# Mutating a minibinder against a Corynebacterium acyl carrier protein

A serine flanked by aspartate and leucine is the signature of acyl carrier proteins, which typically bear their phosphopantetheine arm on it. Our target is one such protein, from an unclassified Corynebacterium, and the sequence may cover just one domain.

Target: DIRCPPHGGQVLDRKSLEGKTFEQPQTRERSRNHRDSGIITILQELLGPKEISIDDDFFTIGADSLTAVRLTNSIRREMSVEISIRDVFNHPTVRELSDLIADIVGSDVEEGEI

Starting 88-residue minibinder: EESLEFLLEELGRLEREARRIVVAVRNEGAEASESAAIRLRRLRRRILRLLRRLARRVRRHNGDSAGEVIEILRAATEQMRYYERALD

In silico complex, binder last:
């Protein structure tokens, strides 16, 4: 009964630890959205199946220059976004790179639907 | 004499070794840095020499198959700047 009886609801099952509403602290930063998940999936394909936090620095968890090239190319292809290898080195976490991509897509104003 | 694939594998191996040293220096702080800095400088020289060999090889095969290798050379150059910060 460490944290999760499935009924009874909000006893102390999921995140009632501090008895807080919906806003849990982000103590373990996992994927926040589709872009985060996509980048994590690409990284896992390149580096092997491992748990990746969106705040993990790529080059600390195993990336090298070959990895950076392949990550860049996969993002360009899969997310239809023009980023550079320098962008990856300047934004070396999933959070930072995902946010850069969101800014690029958002700057295309009114583009979301085609 | 060496194939392009062999050179790229050697580059990856040297980069992984350098990364281990950089991570150890950052985790240990400045106290572990003197011996690590010497080892990083030796690895940096070996990597630079290898990058020159790769660049010459790509220039001789300057065709479409060279594109990924050119990007790898650029990425490795950026990583050399990262290693230089660790030496400073």
């Amino acid at each position: 009964d460490i944290r999760c009886p499935p009924h009874g609801g909000q006893v102390l099952d999921r995140k009632s630890l501090e008895g807080k509403t919906f806003e849990q602290p982000q103590t373990r930063e996992r994927s926040r959205n589709h872009r985060d998940s996509g980048i994590i999936t690409i990284l896992q394909e390149l580096l092997g199946p491992k748990e990746i936090s969106i705040d993990d620095d790529f080059f600390t968890i195993g990336a090298d220059s070959l990895t950076a090239v392949r990550l860049t190319n996969s993002i360009r292809r899969e997310m239809s976004v023009e980023i550079s290898i320098r962008d990856v080195f300047n934004h070396p976490t999933v959070r930072e790179l995902s946010d850069l991509i969101a800014d690029i897509v958002g700057s295309d104003v009114e583009e979301g639907e085609i | 004499e060496e194939s392009l694939e062999f050179l790229l594998e050697e580059l990856g191996r040297l980069e992984r070794e350098a990364r281990r040293i950089v991570v150890a220096v950052r985790n240990e702080g400045a106290e572990a840095s003197e011996s690590a800095a010497i080892r990083l400088r030796r690895l940096r020289r070996r990597i630079l020499r290898l990058l020159r060999r790769l660049a010459r090889r790509v220039r001789r095969h300057n065709g479409d198959s060279a594109g990924e290798v050119i990007e790898i050379l650029r990425a490795a150059t950026e990583q050399m700047r990262y290693y230089e910060r660790a030496l400073d």

Every structure and every effect on binding described here comes from computation, not experiment. Each mutant is compared with the parent sequence, meaning the best design so far, and all mutations are in the binder. At the outset, the binder has no reliable placement on the target.

1. With R to K at position 19 and E to Y at position 68 installed, the mutant is predicted to be an inferior binder. Neither it nor the parent sequence docks convincingly, so contacts cannot explain the difference.

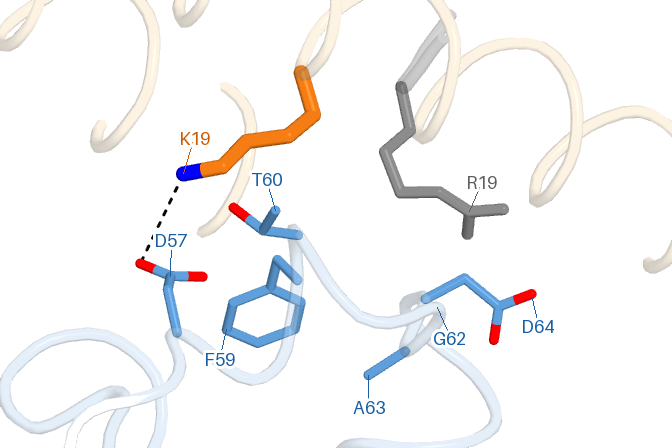
R to K at position 19 near target F59, T60 and G62, with the old side chain gray, the new one orange and target residues blue. Only one of the repeated predictions is pictured each time, with dashes for its possible hydrogen bonds; the discussion ignores those that don't recur across predictions.

2. The mutant with G to T at position 12 and A to L at position 86 is modelled as by far the stronger binder, and becomes the parent sequence. A defined pose emerges, although T12 only grazes target D64 and L86 makes no lasting contact. Replacing glycine may steady helix 1, but the two mutations cannot be separated.

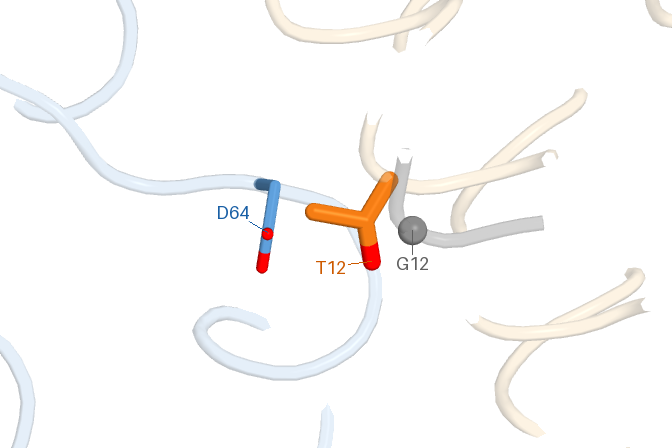
G to T at position 12, beside target D64.

3. A mutant with A to K at position 75 and Y to K at position 83 is expected to bind far less avidly than the parent sequence. A75 sits against target S65 and I85, while Y83 rests on target F59 and hydrogen-bonds to its backbone. The lysine mutant has no dependable pose, suggesting that a long, charged side chain suits at least one of these spots poorly.

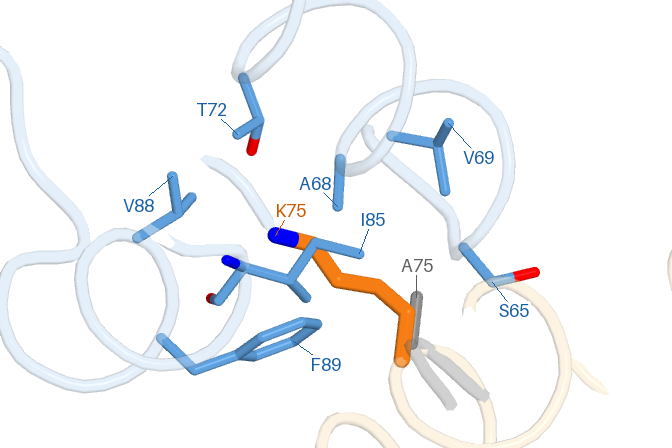
A to K at position 75, overlaid on the earlier pose, near target S65, I85 and F89.

4. With E to F at both positions 68 and 78, the mutant is computed to bind about as strongly as the parent sequence, which is retained. Salt bridges to target R70 and R86 disappear. Instead, F68 lies against target L66 and V69, and F78 against target I85, R86 and F89. Added nonpolar contact may offset the lost charge pairs.

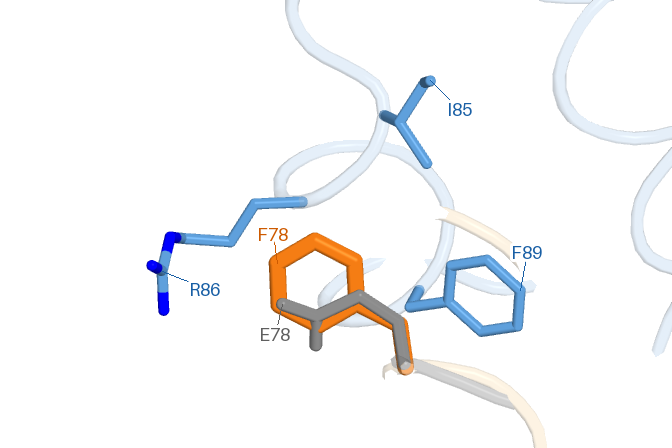
E to F at position 78, with target I85, R86 and F89.

5. Model output for I to V at position 72 and Y to H at position 82: improved binding. Both carry forward. V72 still touches target L66, and H82 keeps the tyrosine's hydrogen bond to target D57 and its packing with D57, F59, F89 and P92. Elsewhere, binder E68, A75 and Q79 gain contacts with target L66, F89 and F59, respectively. Smaller side chains may let helix 3 settle closer.

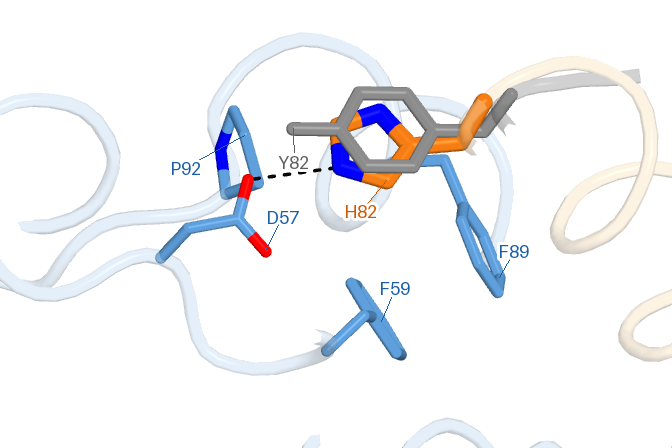
Y to H at position 82, among target D57, F59, F89 and P92.

6. With E to W at position 68, E to Q at position 71 and Y to H at position 83, the mutant is expected to prove an inferior binder. Q71 adds a hydrogen bond to target N73, but W68 cannot form the salt bridge to target R70. H83 loses the backbone hydrogen bond to target F59 and hardly reaches it, and binder Q79 loses F59 too. These losses plausibly outweigh the gain.

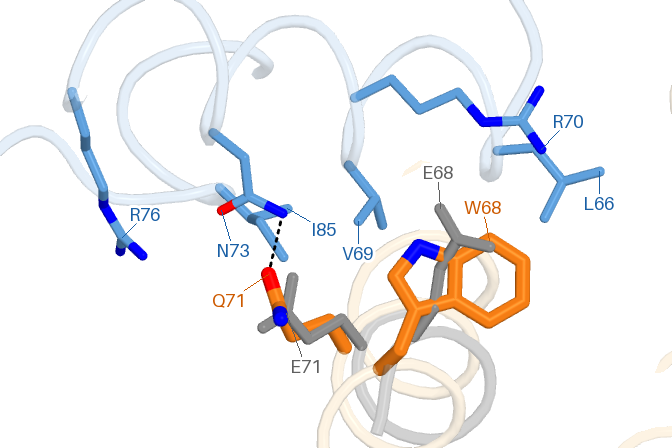
E to Q at position 71 and E to W at position 68, near target L66, V69, R70 and N73.

7. The mutant with L to Y at position 11 and A to S at position 76 is modelled as much the weaker binder. Both original residues only brush target S65, yet the pose becomes uncertain. Extra bulk or polarity may be unwelcome here, though such light contacts explain little.

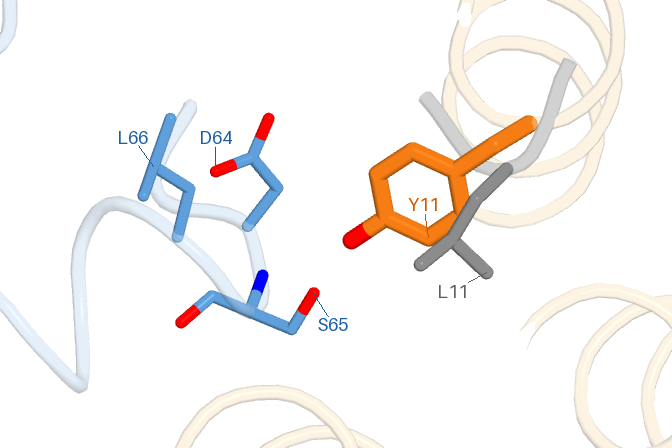
L to Y at position 11, overlaid on the earlier pose, near target D64, S65 and L66.

8. A mutant with R to L at position 19 and E to S at position 71 is predicted to bind far less avidly. L19 keeps target T60 but loses G62, S71 keeps target V69 but loses I85, and binder V23 parts from target T60. The shorter side chains appear to lack the reach of the originals.

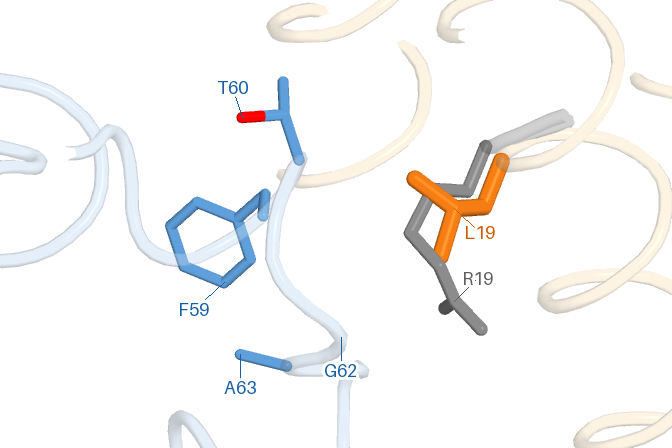
R to L at position 19, near target T60 and G62.

9. With R to L at position 19, E to R at position 68 and H to Y at position 82, computed binding is much weaker. No trustworthy pose remains. R68 could repel target R70, the glutamate's former partner, but the other two mutations also alter contact residues and may share the blame.

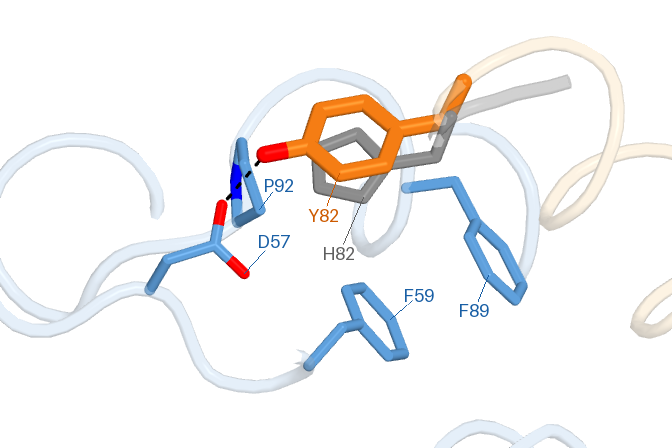
H to Y at position 82, with target D57, F59, F89 and P92.

10. Model output for L to I at position 11, E to Q at position 68 and Y to F at position 83: severely impaired binding. I11 and Q68 make no stable contacts, and binder V72 loses target L66. F83 still rests on target F59 but lacks the hydroxyl that bonds to its backbone. Position 68 thus gives up both its salt bridge and its packing, probably adding to the cost.

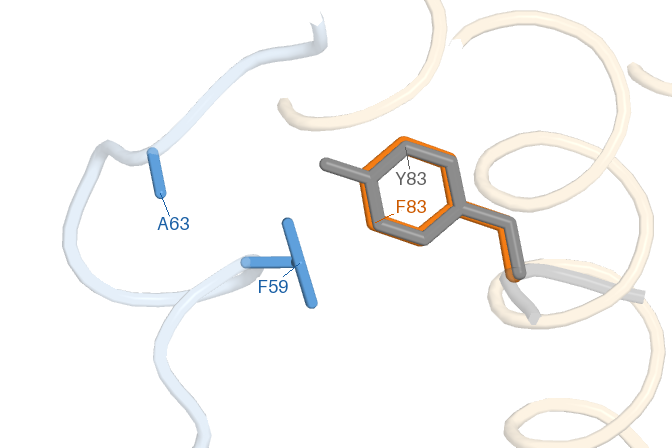
Y to F at position 83, near target F59 and A63.

11. With E to Q at position 71, A to V at position 76 and Y to F at position 83, the mutant is predicted to be a far inferior binder. Its placement is unresolved. The Y83 hydroxyl is missing again, and valine may crowd target S65, but neither effect is isolated.

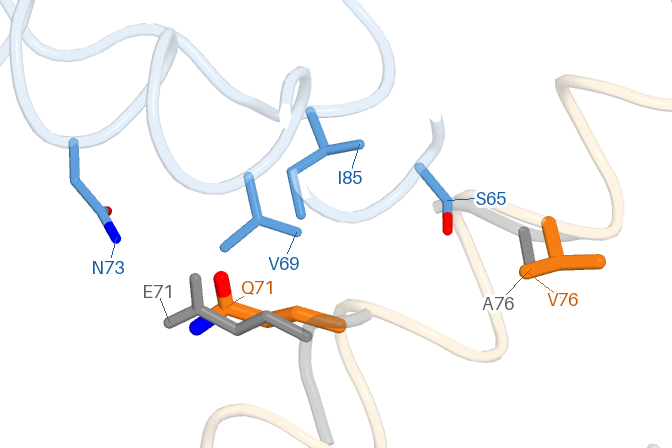
E to Q at position 71 and A to V at position 76, near target S65, V69, N73 and I85.

12. The mutant with E to F at position 15 and R to K at position 19 is modelled as much the weaker binder, and has no clear pose. Despite the nearby negative charge of target D64, E15 hydrogen-bonds to both the side chain and the backbone of target S65. Phenylalanine can do neither, and lysine may not reproduce the fit of R19 against target T60 and G62.

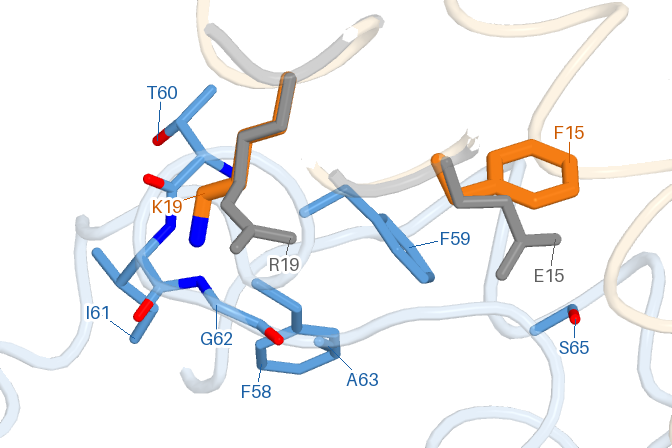
R to K at position 19 and E to F at position 15, overlaid on the earlier pose, near target T60, G62 and S65.

13. A mutant with E to Y at position 68, E to L at position 78 and Q to L at position 79 is predicted to bind more avidly, and becomes the parent sequence. Y68 trades target L66 and the R70 salt bridge for V69. L78 adds target I85 and R86 to the existing F89 contact. L79 still meets target F59, D64 and F89, but gives up hydrogen bonds to the backbone of target A63 and S65. Together, the nonpolar contacts seem to repay the lost polar bonds.

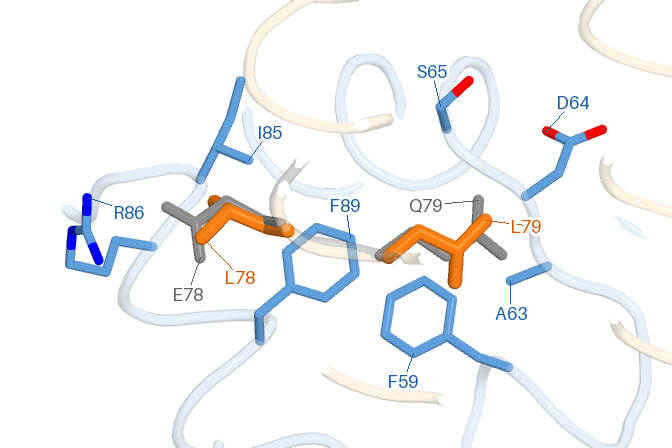
Q to L at position 79 and E to L at position 78, near target F59, I85, R86 and F89.

14. With L to F at position 8 and E to D at position 71, computed binding is about as strong as before, and the parent sequence stays. F8 merely skims target L66, while D71 preserves the packing with target V69 and I85.

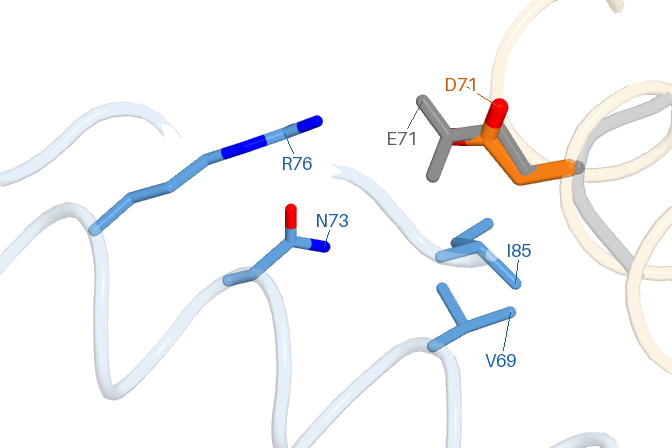
E to D at position 71, near target V69 and I85.

15. Model output for R to L at position 26, R to A at position 57 and M to L at position 80: essentially unaltered binding. The mutant is not adopted. Positions 57 and 80 have no persistent target contact either way. L26 loses the hydrogen bond to target T60, which suggests that this bond contributes little.

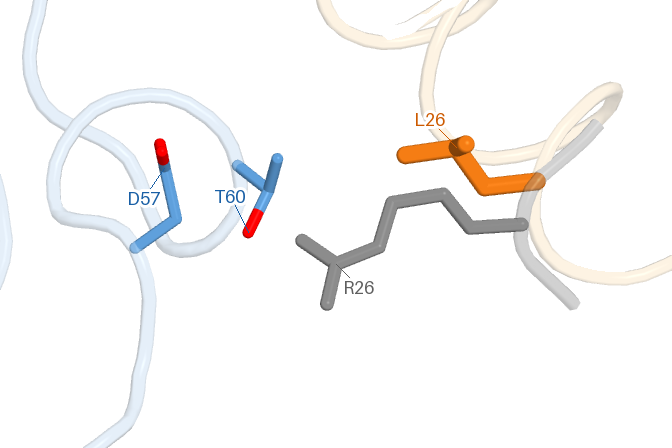
R to L at position 26, near target D57 and T60.

16. With R to A at position 60 and E to D at position 71, the mutant is expected to be a roughly equivalent binder and is set aside. Position 60, on helix 2, stays clear of the target, and D71 again keeps target V69 and I85.

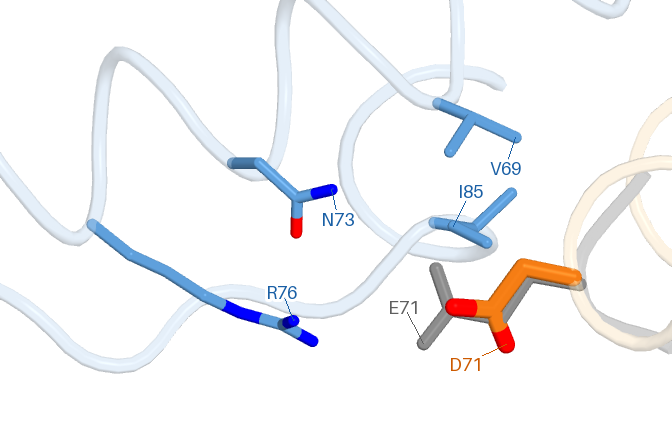
E to D at position 71, with target V69, N73, R76 and I85.

17. The mutant with E to A at position 15 and L to A at position 78 is modelled as by far the weaker binder. A15 loses the hydrogen bonds to target S65, and A78 retains only target F89, losing I85 and R86. Binder R19 gains a hydrogen bond to the backbone of target T60, and binder R81 escapes the like charge of target R86, but this evidently does not compensate.

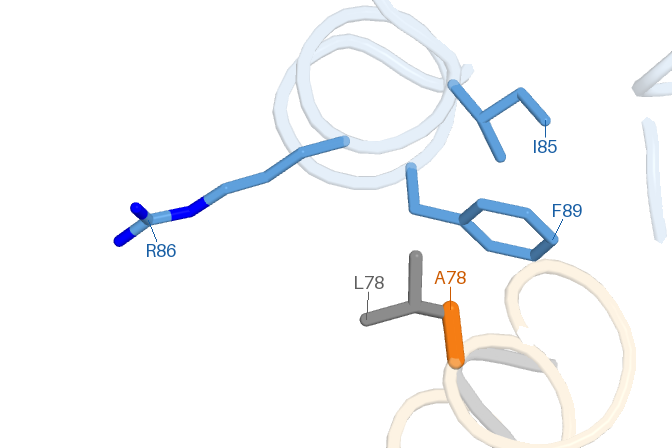
L to A at position 78, with target I85, R86 and F89.

18. A mutant with R to E at position 20 and G to T at position 67 is expected to bind about as well as the parent sequence, which stands. Neither position engages the target consistently, before or after.

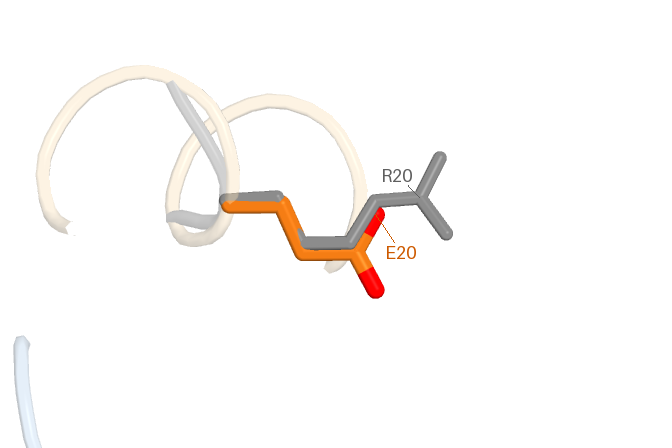
R to E at position 20, with no target residue close enough to draw.

19. With L to H at position 11, R to I at position 26 and E to L at position 71, computed binding is weaker. H11 gains a hydrogen bond to target S65, I26 loses the one to target T60, and L71 keeps target V69 and I85. Elsewhere, binder E15 stops packing against target S65, binder H82 loses target F89, and binder Y68 shifts from target V69 to L66. The cost may lie in this rearrangement.

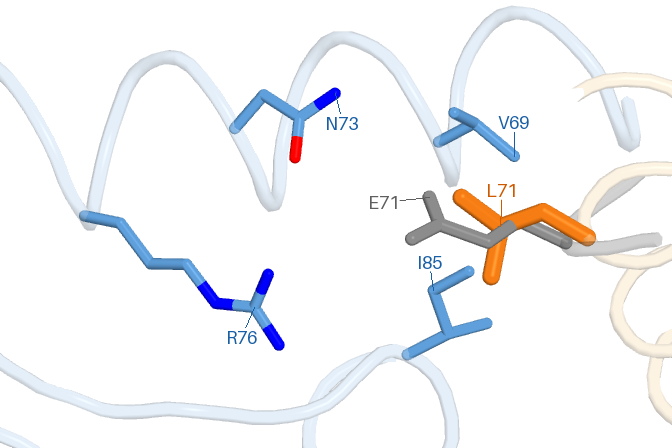
E to L at position 71, near target V69 and I85.

The best design overall is mutant 13, which has a confidently modelled interface and is predicted to bind far better than the start. It carries T12, Y68, V72, L78, L79, H82 and L86.

Final sequence: EESLEFLLEELTRLEREARRIVVAVRNEGAEASESAAIRLRRLRRRILRLLRRLARRVRRHNGDSAGYVIEVLRAATLLMRHYERLLD

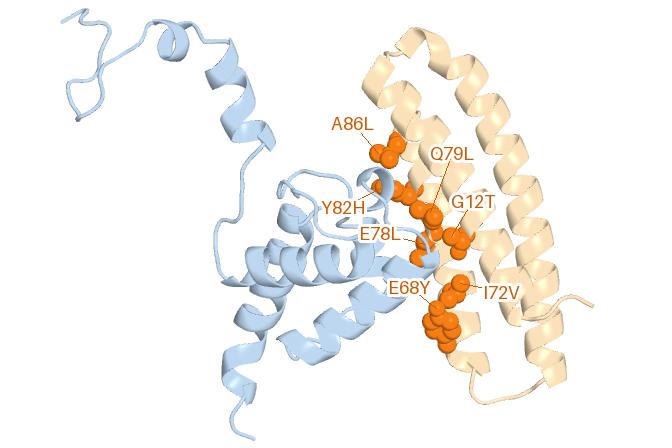
The final complex, with the target pale blue, the binder pale orange and side chains that differ from the start as orange spheres.

The predictions favor a binder whose helix 3 covers the target's nonpolar patch: leucines at positions 78 and 79 against target I85, F89 and F59, with Y68 and V72 against target V69 and L66. They also favor well-placed hydrogen bonds, from binder E15 to target S65, binder H82 to target D57, and binder Y83 to the backbone of target F59. On helix 1, the long R19 lies along target F59, T60 and G62, while position 71 on helix 3 accepts glutamate or aspartate against target V69 and I85.

Mutations are tested in groups, so advice on any single position is an inference. With that caveat, the predictions favor keeping alanine at positions 75 and 76, near target S65, and argue against replacing E15, R19 or Y83, shrinking L78, or placing a positive charge at position 68 near target R70.